Changes to an antibody Fv against a Dreissena polymorpha C1q domain-containing protein

The target was a C1q domain-containing protein from Dreissena polymorpha: MANLDHTVEVLHVNQRIEFNNVMLNTGGGYSSSGLFIAPVSGTYLFAFSIHMNRYQQIFTQLMINGNPVNSAITESFSNYGDTQGTAVSIAYVNAGWHVWVEMFHDQQTRIEGSYGGSSFCGTLLA

The starting Fv, with VH and VL each numbered sequentially, was: VH: EVQLVESGAEVKKPGSSVKVSCKASGGDFRHYPISWVRQAPGQGLEWMGRILPGMRHARYAQKFQGRVTITADESTSTAYMELSSLRSEDTAVYYCARDGSGRAGYALAYWGQGTTVTVSS VL: QSALTQPASVSGSLGQSVTISCTGTSSDIDDDSYVSWYQQHPGKAPNLMIYDSNRFPGVSNRFSGSKSGNTASLTISGLQAEDEADYYCSSYIGPSRYVFGGGTKLTVL

All structures and binding outcomes here were predicted by computer, and none was measured.

The first candidate carried VH R30→Q/L52→V. In the starting design, the initial baseline, R30 lay against target F104, and L52 against target F59, F104 and H105. Predicted affinity was far lower, and the Fv could not be placed reliably. Valine may have been too short for that aromatic patch, though neither change was tested alone.

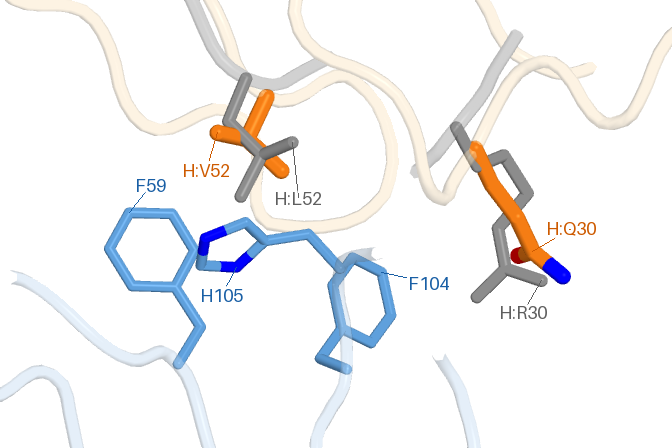
VH R30→Q/L52→V near target F59, F104 and H105, with old side chains gray, new ones orange and target residues blue. In every panel, a dashed line is a polar contact in that particular model; the discussion ignores those that don't recur across predictions.

Next came VH G105→K/Y106→I in CDR-H3. The glycine backbone had hydrogen-bonded to target Q107, while the tyrosine rested on target Q107 and Q108 and bonded to the latter's backbone. The modelled interaction got much weaker, with no dependable pose. A long side chain replacing glycine, or a β-branched one beside it, could have disturbed the loop's fit.

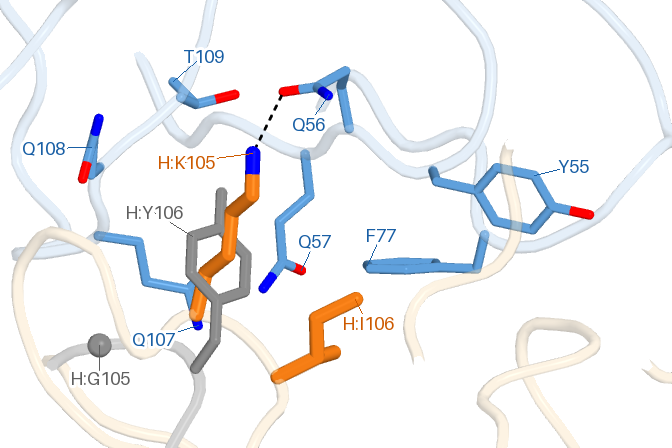
VH G105→K/Y106→I beside target Q56, Q107 and Q108.

VH Y32→G/M55→R replaced a CDR-H1 tyrosine that hydrogen-bonded to target D106 and a CDR-H2 methionine nestled among target F59, Q61, S71 and F104. This candidate came out far behind in the prediction, and its placement was uncertain. Losing the ring and bringing charge into a partly hydrophobic site were both plausible costs.

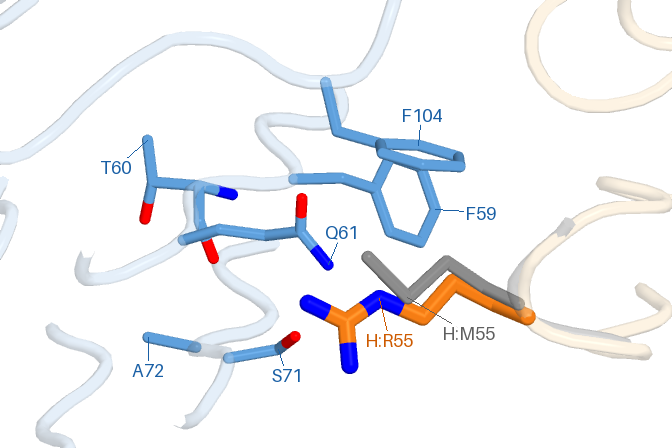
VH M55→R laid onto the baseline pose, among target F59, Q61, S71 and F104.

In VH G54→R/D99→A, the CDR-H2 glycine had only grazed target F104, and the CDR-H3 aspartate had no consistent target partner. Predicted affinity fell sharply, and no convincing complex emerged. Lost contacts did not explain this; crowding by arginine or an altered loop shape might have.

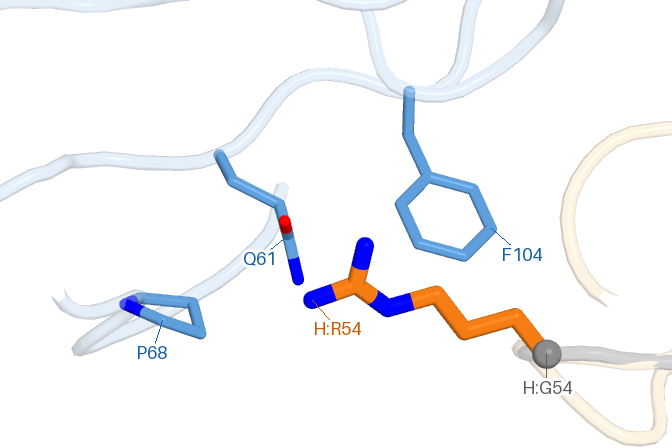
VH G54→R laid onto the baseline pose, near target Q61, P68 and F104.

VH D99→E lengthened that same unengaged side chain by one methylene. The prediction was essentially unchanged, so the starting design remained the baseline. E99 hydrogen-bonded to target Q107 and VL Y34 to target Q56, but VH H57 lost its bond to target E75, perhaps offsetting those gains.

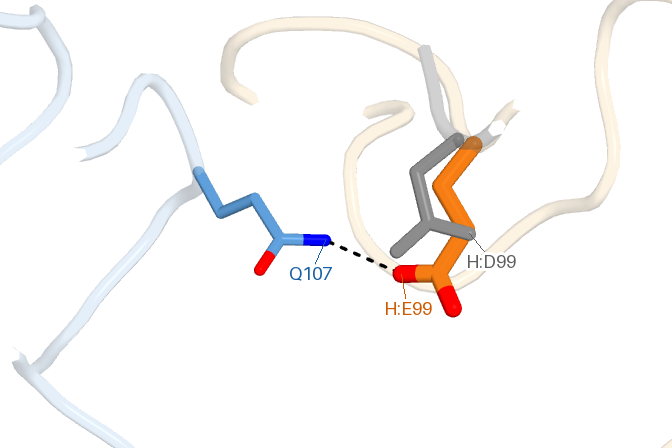
VH D99→E beside target Q107.

VH Y106→T altered only the tyrosine lying on target Q107 and Q108. The modelled interaction became far weaker, leaving no trustworthy pose to inspect. Threonine alone was enough to do this, possibly because its branch next to the backbone suited the loop poorly.

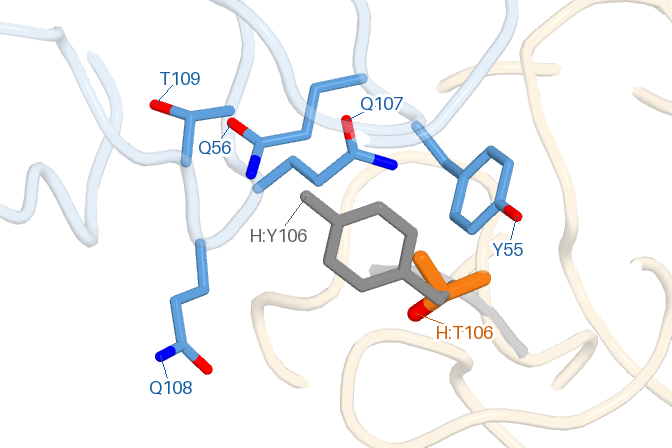
VH Y106→T laid onto the baseline pose, near target Q56, Q107 and Q108.

VH H31→K changed a CDR-H1 residue that touched target V13 and F104 and hydrogen-bonded to the F104 backbone. Predicted affinity was higher, and this became the baseline. Lysine kept those contacts and added a main-chain hydrogen bond with the backbone of target D106. Elsewhere, VH R59 met target F77, and VH Y106 and VL Y34 bonded to target Q56. The flexible side chain may have let the loop settle while still covering the hydrophobic surface.

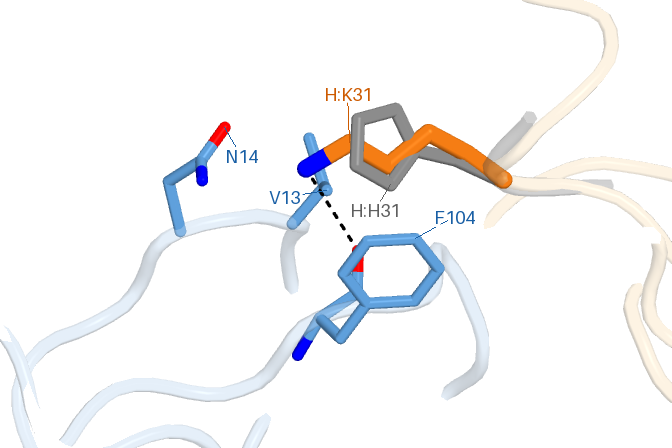
VH H31→K beside target V13, N14 and F104.

The next candidate was VH Y106→W/VL S96→A. The tyrosine now contacted target Q56, Q107 and Q108, whereas the CDR-L3 serine merely brushed target F77. The pair came out ahead in the prediction and was carried forward. Tryptophan kept the bond to the target Q108 backbone and lay against target Q56, Q107 and T109, while VL Y92 gained packing and a hydrogen bond with target Y55. A96 remained marginal, so the broader ring seemed the likelier cause, although it was not isolated.

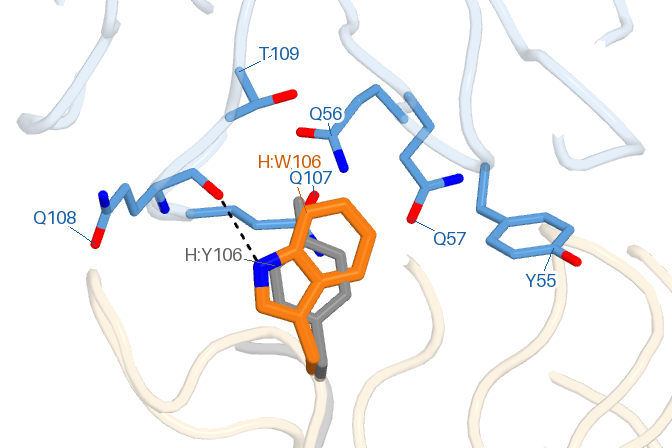
VH Y106→W among target Q56, Q107, Q108 and T109.

VH G105→Q/W106→T replaced that tryptophan and the glycine bonded to target Q107. Predicted affinity was much lower than the baseline's. The Fv shifted: Q105 bonded to the backbones of target L11 and Q108, and T106 touched only target Q108. Despite a new salt bridge from VH R103 to target E9, VH K31 lost its hold on target V13 and F104. Threonine had already been costly alone, so glutamine's share was unclear.

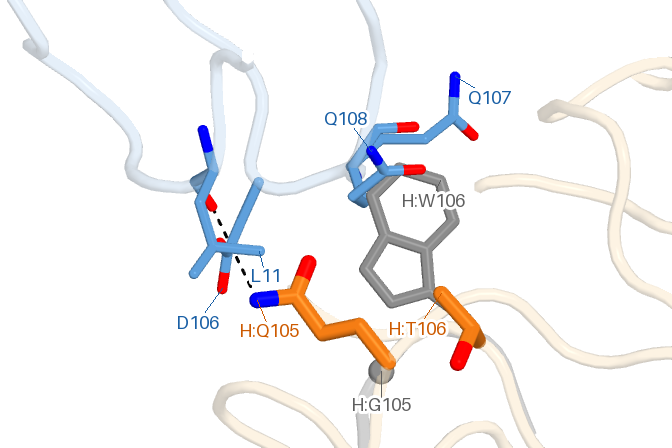
VH G105→Q/W106→T near target L11, D106, Q107 and Q108, with the old binder laid onto the new pose.

VH P33→F/VL I93→L involved a CDR-H1 proline with no persistent contact in this baseline and a CDR-L3 isoleucine against target Y55. The modelled interaction got stronger, and both changes joined the baseline. F33 reached target Q57 and F59, while L93 stayed on target Y55. VH R50 and VL Y92 gained hydrogen bonds to target Q57, and VH R103 lost one to target Q108. The phenyl ring probably filled unused space, though leucine may also have helped.

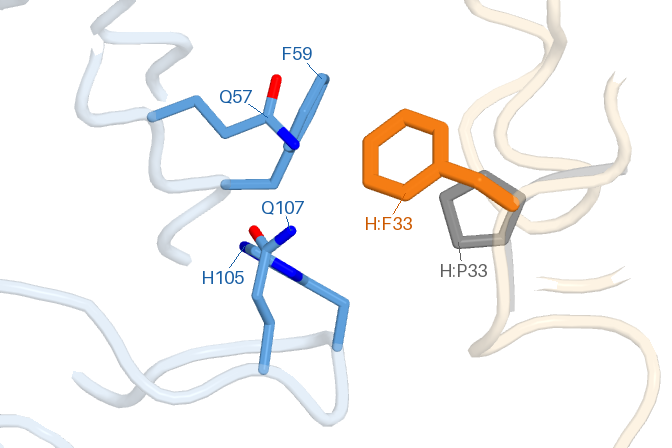
VH P33→F near target Q57, F59 and H105.

With VH W106→N/VL D32→W, the outgoing tryptophan had spanned target Q56, Q57 and Q107 through T109, and the CDR-L1 aspartate had contacted target R54, Y55 and N79. Predicted affinity held about level, and the baseline stayed. N106 hydrogen-bonded to target Q107, and W32 covered the aspartate's partners without its bond to target N79. Other bonds to target Q56, Q57 and Q107 disappeared, while VH G102 gained a backbone bond with target D106 and VL A96 settled against target F77. Asparagine may have suited these polar surroundings, or the VL change may have compensated for it.

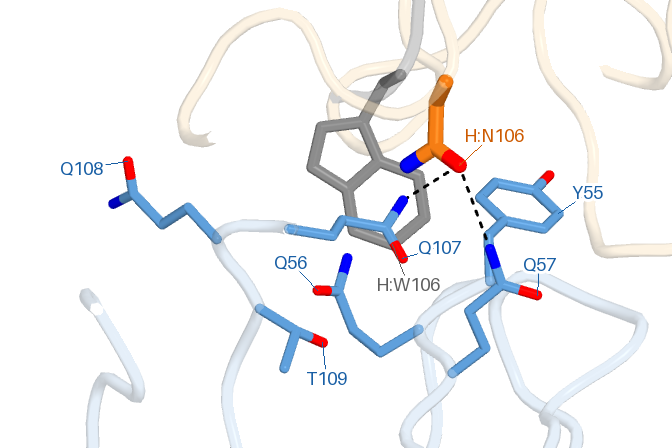
VH W106→N among target Q56, Q57, Q107 and Q108.

VH F33→P/VL L93→V removed the ring from target Q57 and F59 and shortened the residue on target Y55. It came out behind in the prediction. Valine still touched target Y55, but proline found no lasting partner, and VH W106 and VL Y92 lost contact with target Q57. New hydrogen bonds to target Q108 and N79 apparently did not repay those losses.

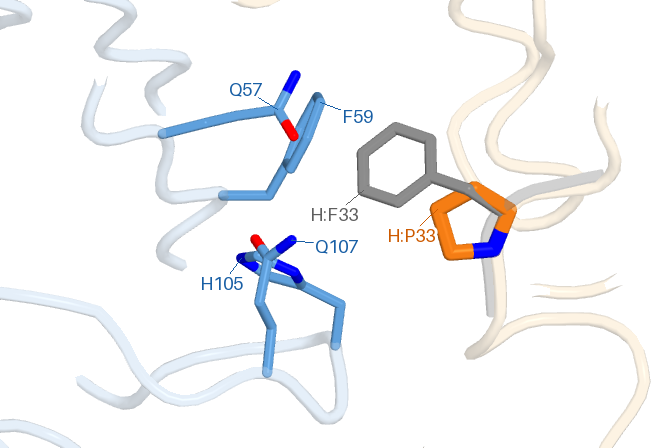
VH F33→P near target Q57, F59 and H105.

VH W106→Y/VL L93→V paired the same shortening at target Y55 with a smaller ring between target Q56 and Q108. The modelled interaction was about as strong as the baseline's, and neither change was kept. Tyrosine bonded to target Q56 and the Q108 backbone, valine stayed on target Y55, and VH R50 formed a salt bridge with target E75. Valine's apparent tolerance pointed to proline as the previous candidate's problem, and any advantage of tryptophan over tyrosine seemed to depend on context.

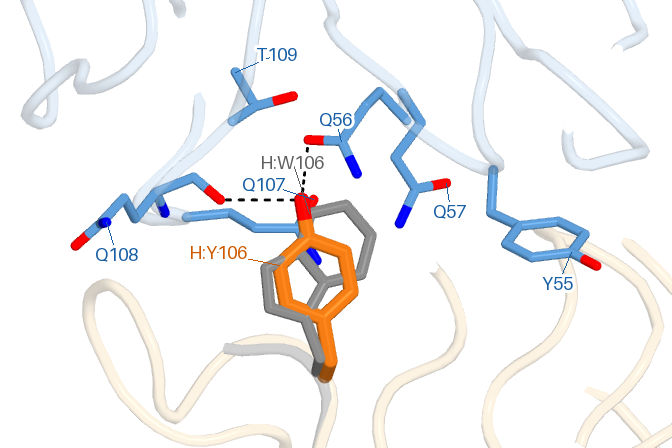
VH W106→Y among target Q56, Q107 and Q108.

VH R50→N/VL P95→H exchanged a CDR-H2 arginine bonded to target Q57 and a CDR-L3 proline resting on target E75 and F77. Predicted affinity dropped steeply. N50 made no stable contact, although VH R59 took over the bond to target Q57 and left target F77. H95 touched target F77 and bonded through its backbone to target E75, while packing on target T109 and N79 was lost elsewhere. Arginine's reach, proline's rigidity or both may have mattered.

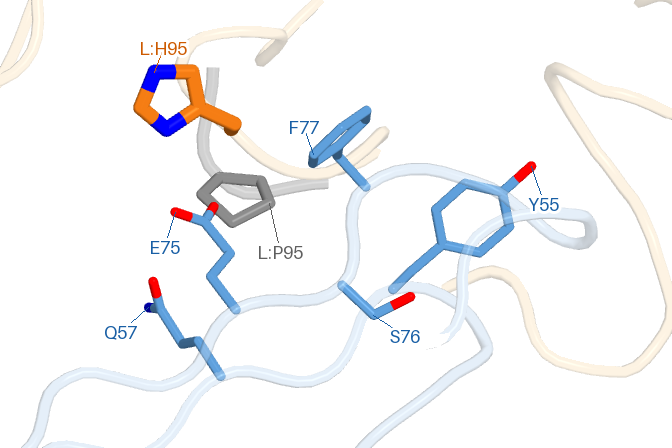
VL P95→H near target Q57, E75 and F77.

VH F33→A/R56→G trimmed the ring on target Q57 and F59 and a CDR-H2 arginine with no regular target contact. The candidate fell far behind in the prediction. Neither new residue engaged the target steadily, and contacts from VH K31, R50 and M55 to target N14, Q57 and S71, respectively, were lost. A gap left by the ring was a likely cause, though glycine might also have loosened CDR-H2.

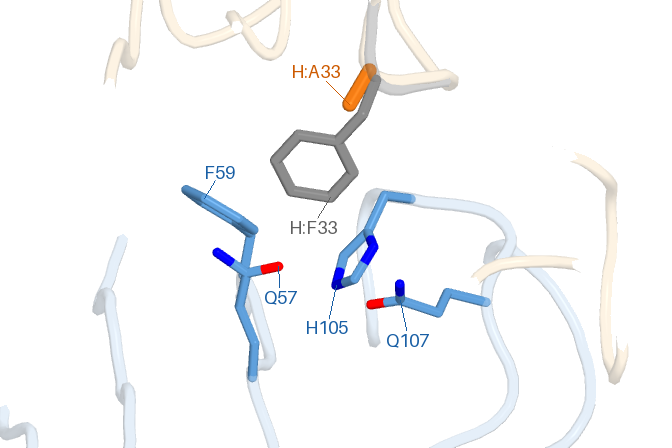
VH F33→A near target Q57, F59 and H105.

The best design overall combined VH H31→K/P33→F/Y106→W with VL I93→L/S96→A. It had a confidently modelled interface and far higher predicted affinity than the start: VH: EVQLVESGAEVKKPGSSVKVSCKASGGDFRKYFISWVRQAPGQGLEWMGRILPGMRHARYAQKFQGRVTITADESTSTAYMELSSLRSEDTAVYYCARDGSGRAGWALAYWGQGTTVTVSS VL: QSALTQPASVSGSLGQSVTISCTGTSSDIDDDSYVSWYQQHPGKAPNLMIYDSNRFPGVSNRFSGSKSGNTASLTISGLQAEDEADYYCSSYLGPARYVFGGGTKLTVL

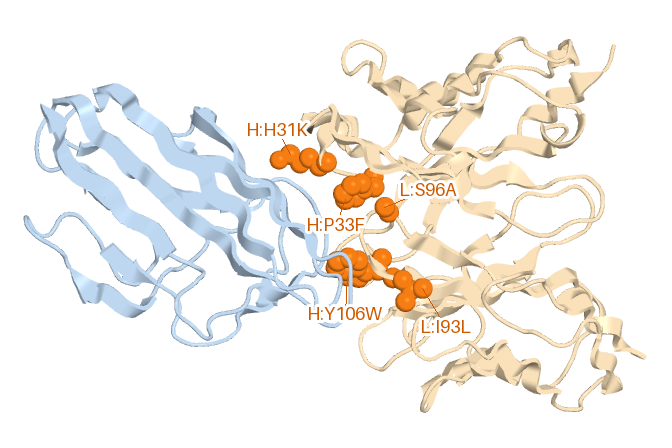
The final complex, with the target pale blue, the binder pale orange and side chains that differ from the start as orange spheres.

Taken together, the predictions favored hydrophobic cover for target F59 and F104, supplied by VH F33, L52 and M55, with lysine at VH 31 lying against target V13 and F104. Around this, they favored hydrogen bonds to target Q57 from VH R50 and VL Y92, and to target D106 through Q108 from VH Y32 and the backbones of VH G102 and G105. Tryptophan or tyrosine suited VH 106, with asparagine tolerated alongside VL W32. An aliphatic residue at VL 93 covered target Y55, while VL P95 and VH R59 held target E75 and F77.

The clearest thing to avoid in the predictions was threonine at VH 106. They also went against isoleucine there, small residues at VH 33, side chains at VH 105, arginine at VH 54 or 55, shorter residues at VH 32, 50 or 52, and histidine at VL 95, though each of these was tried only together with another change.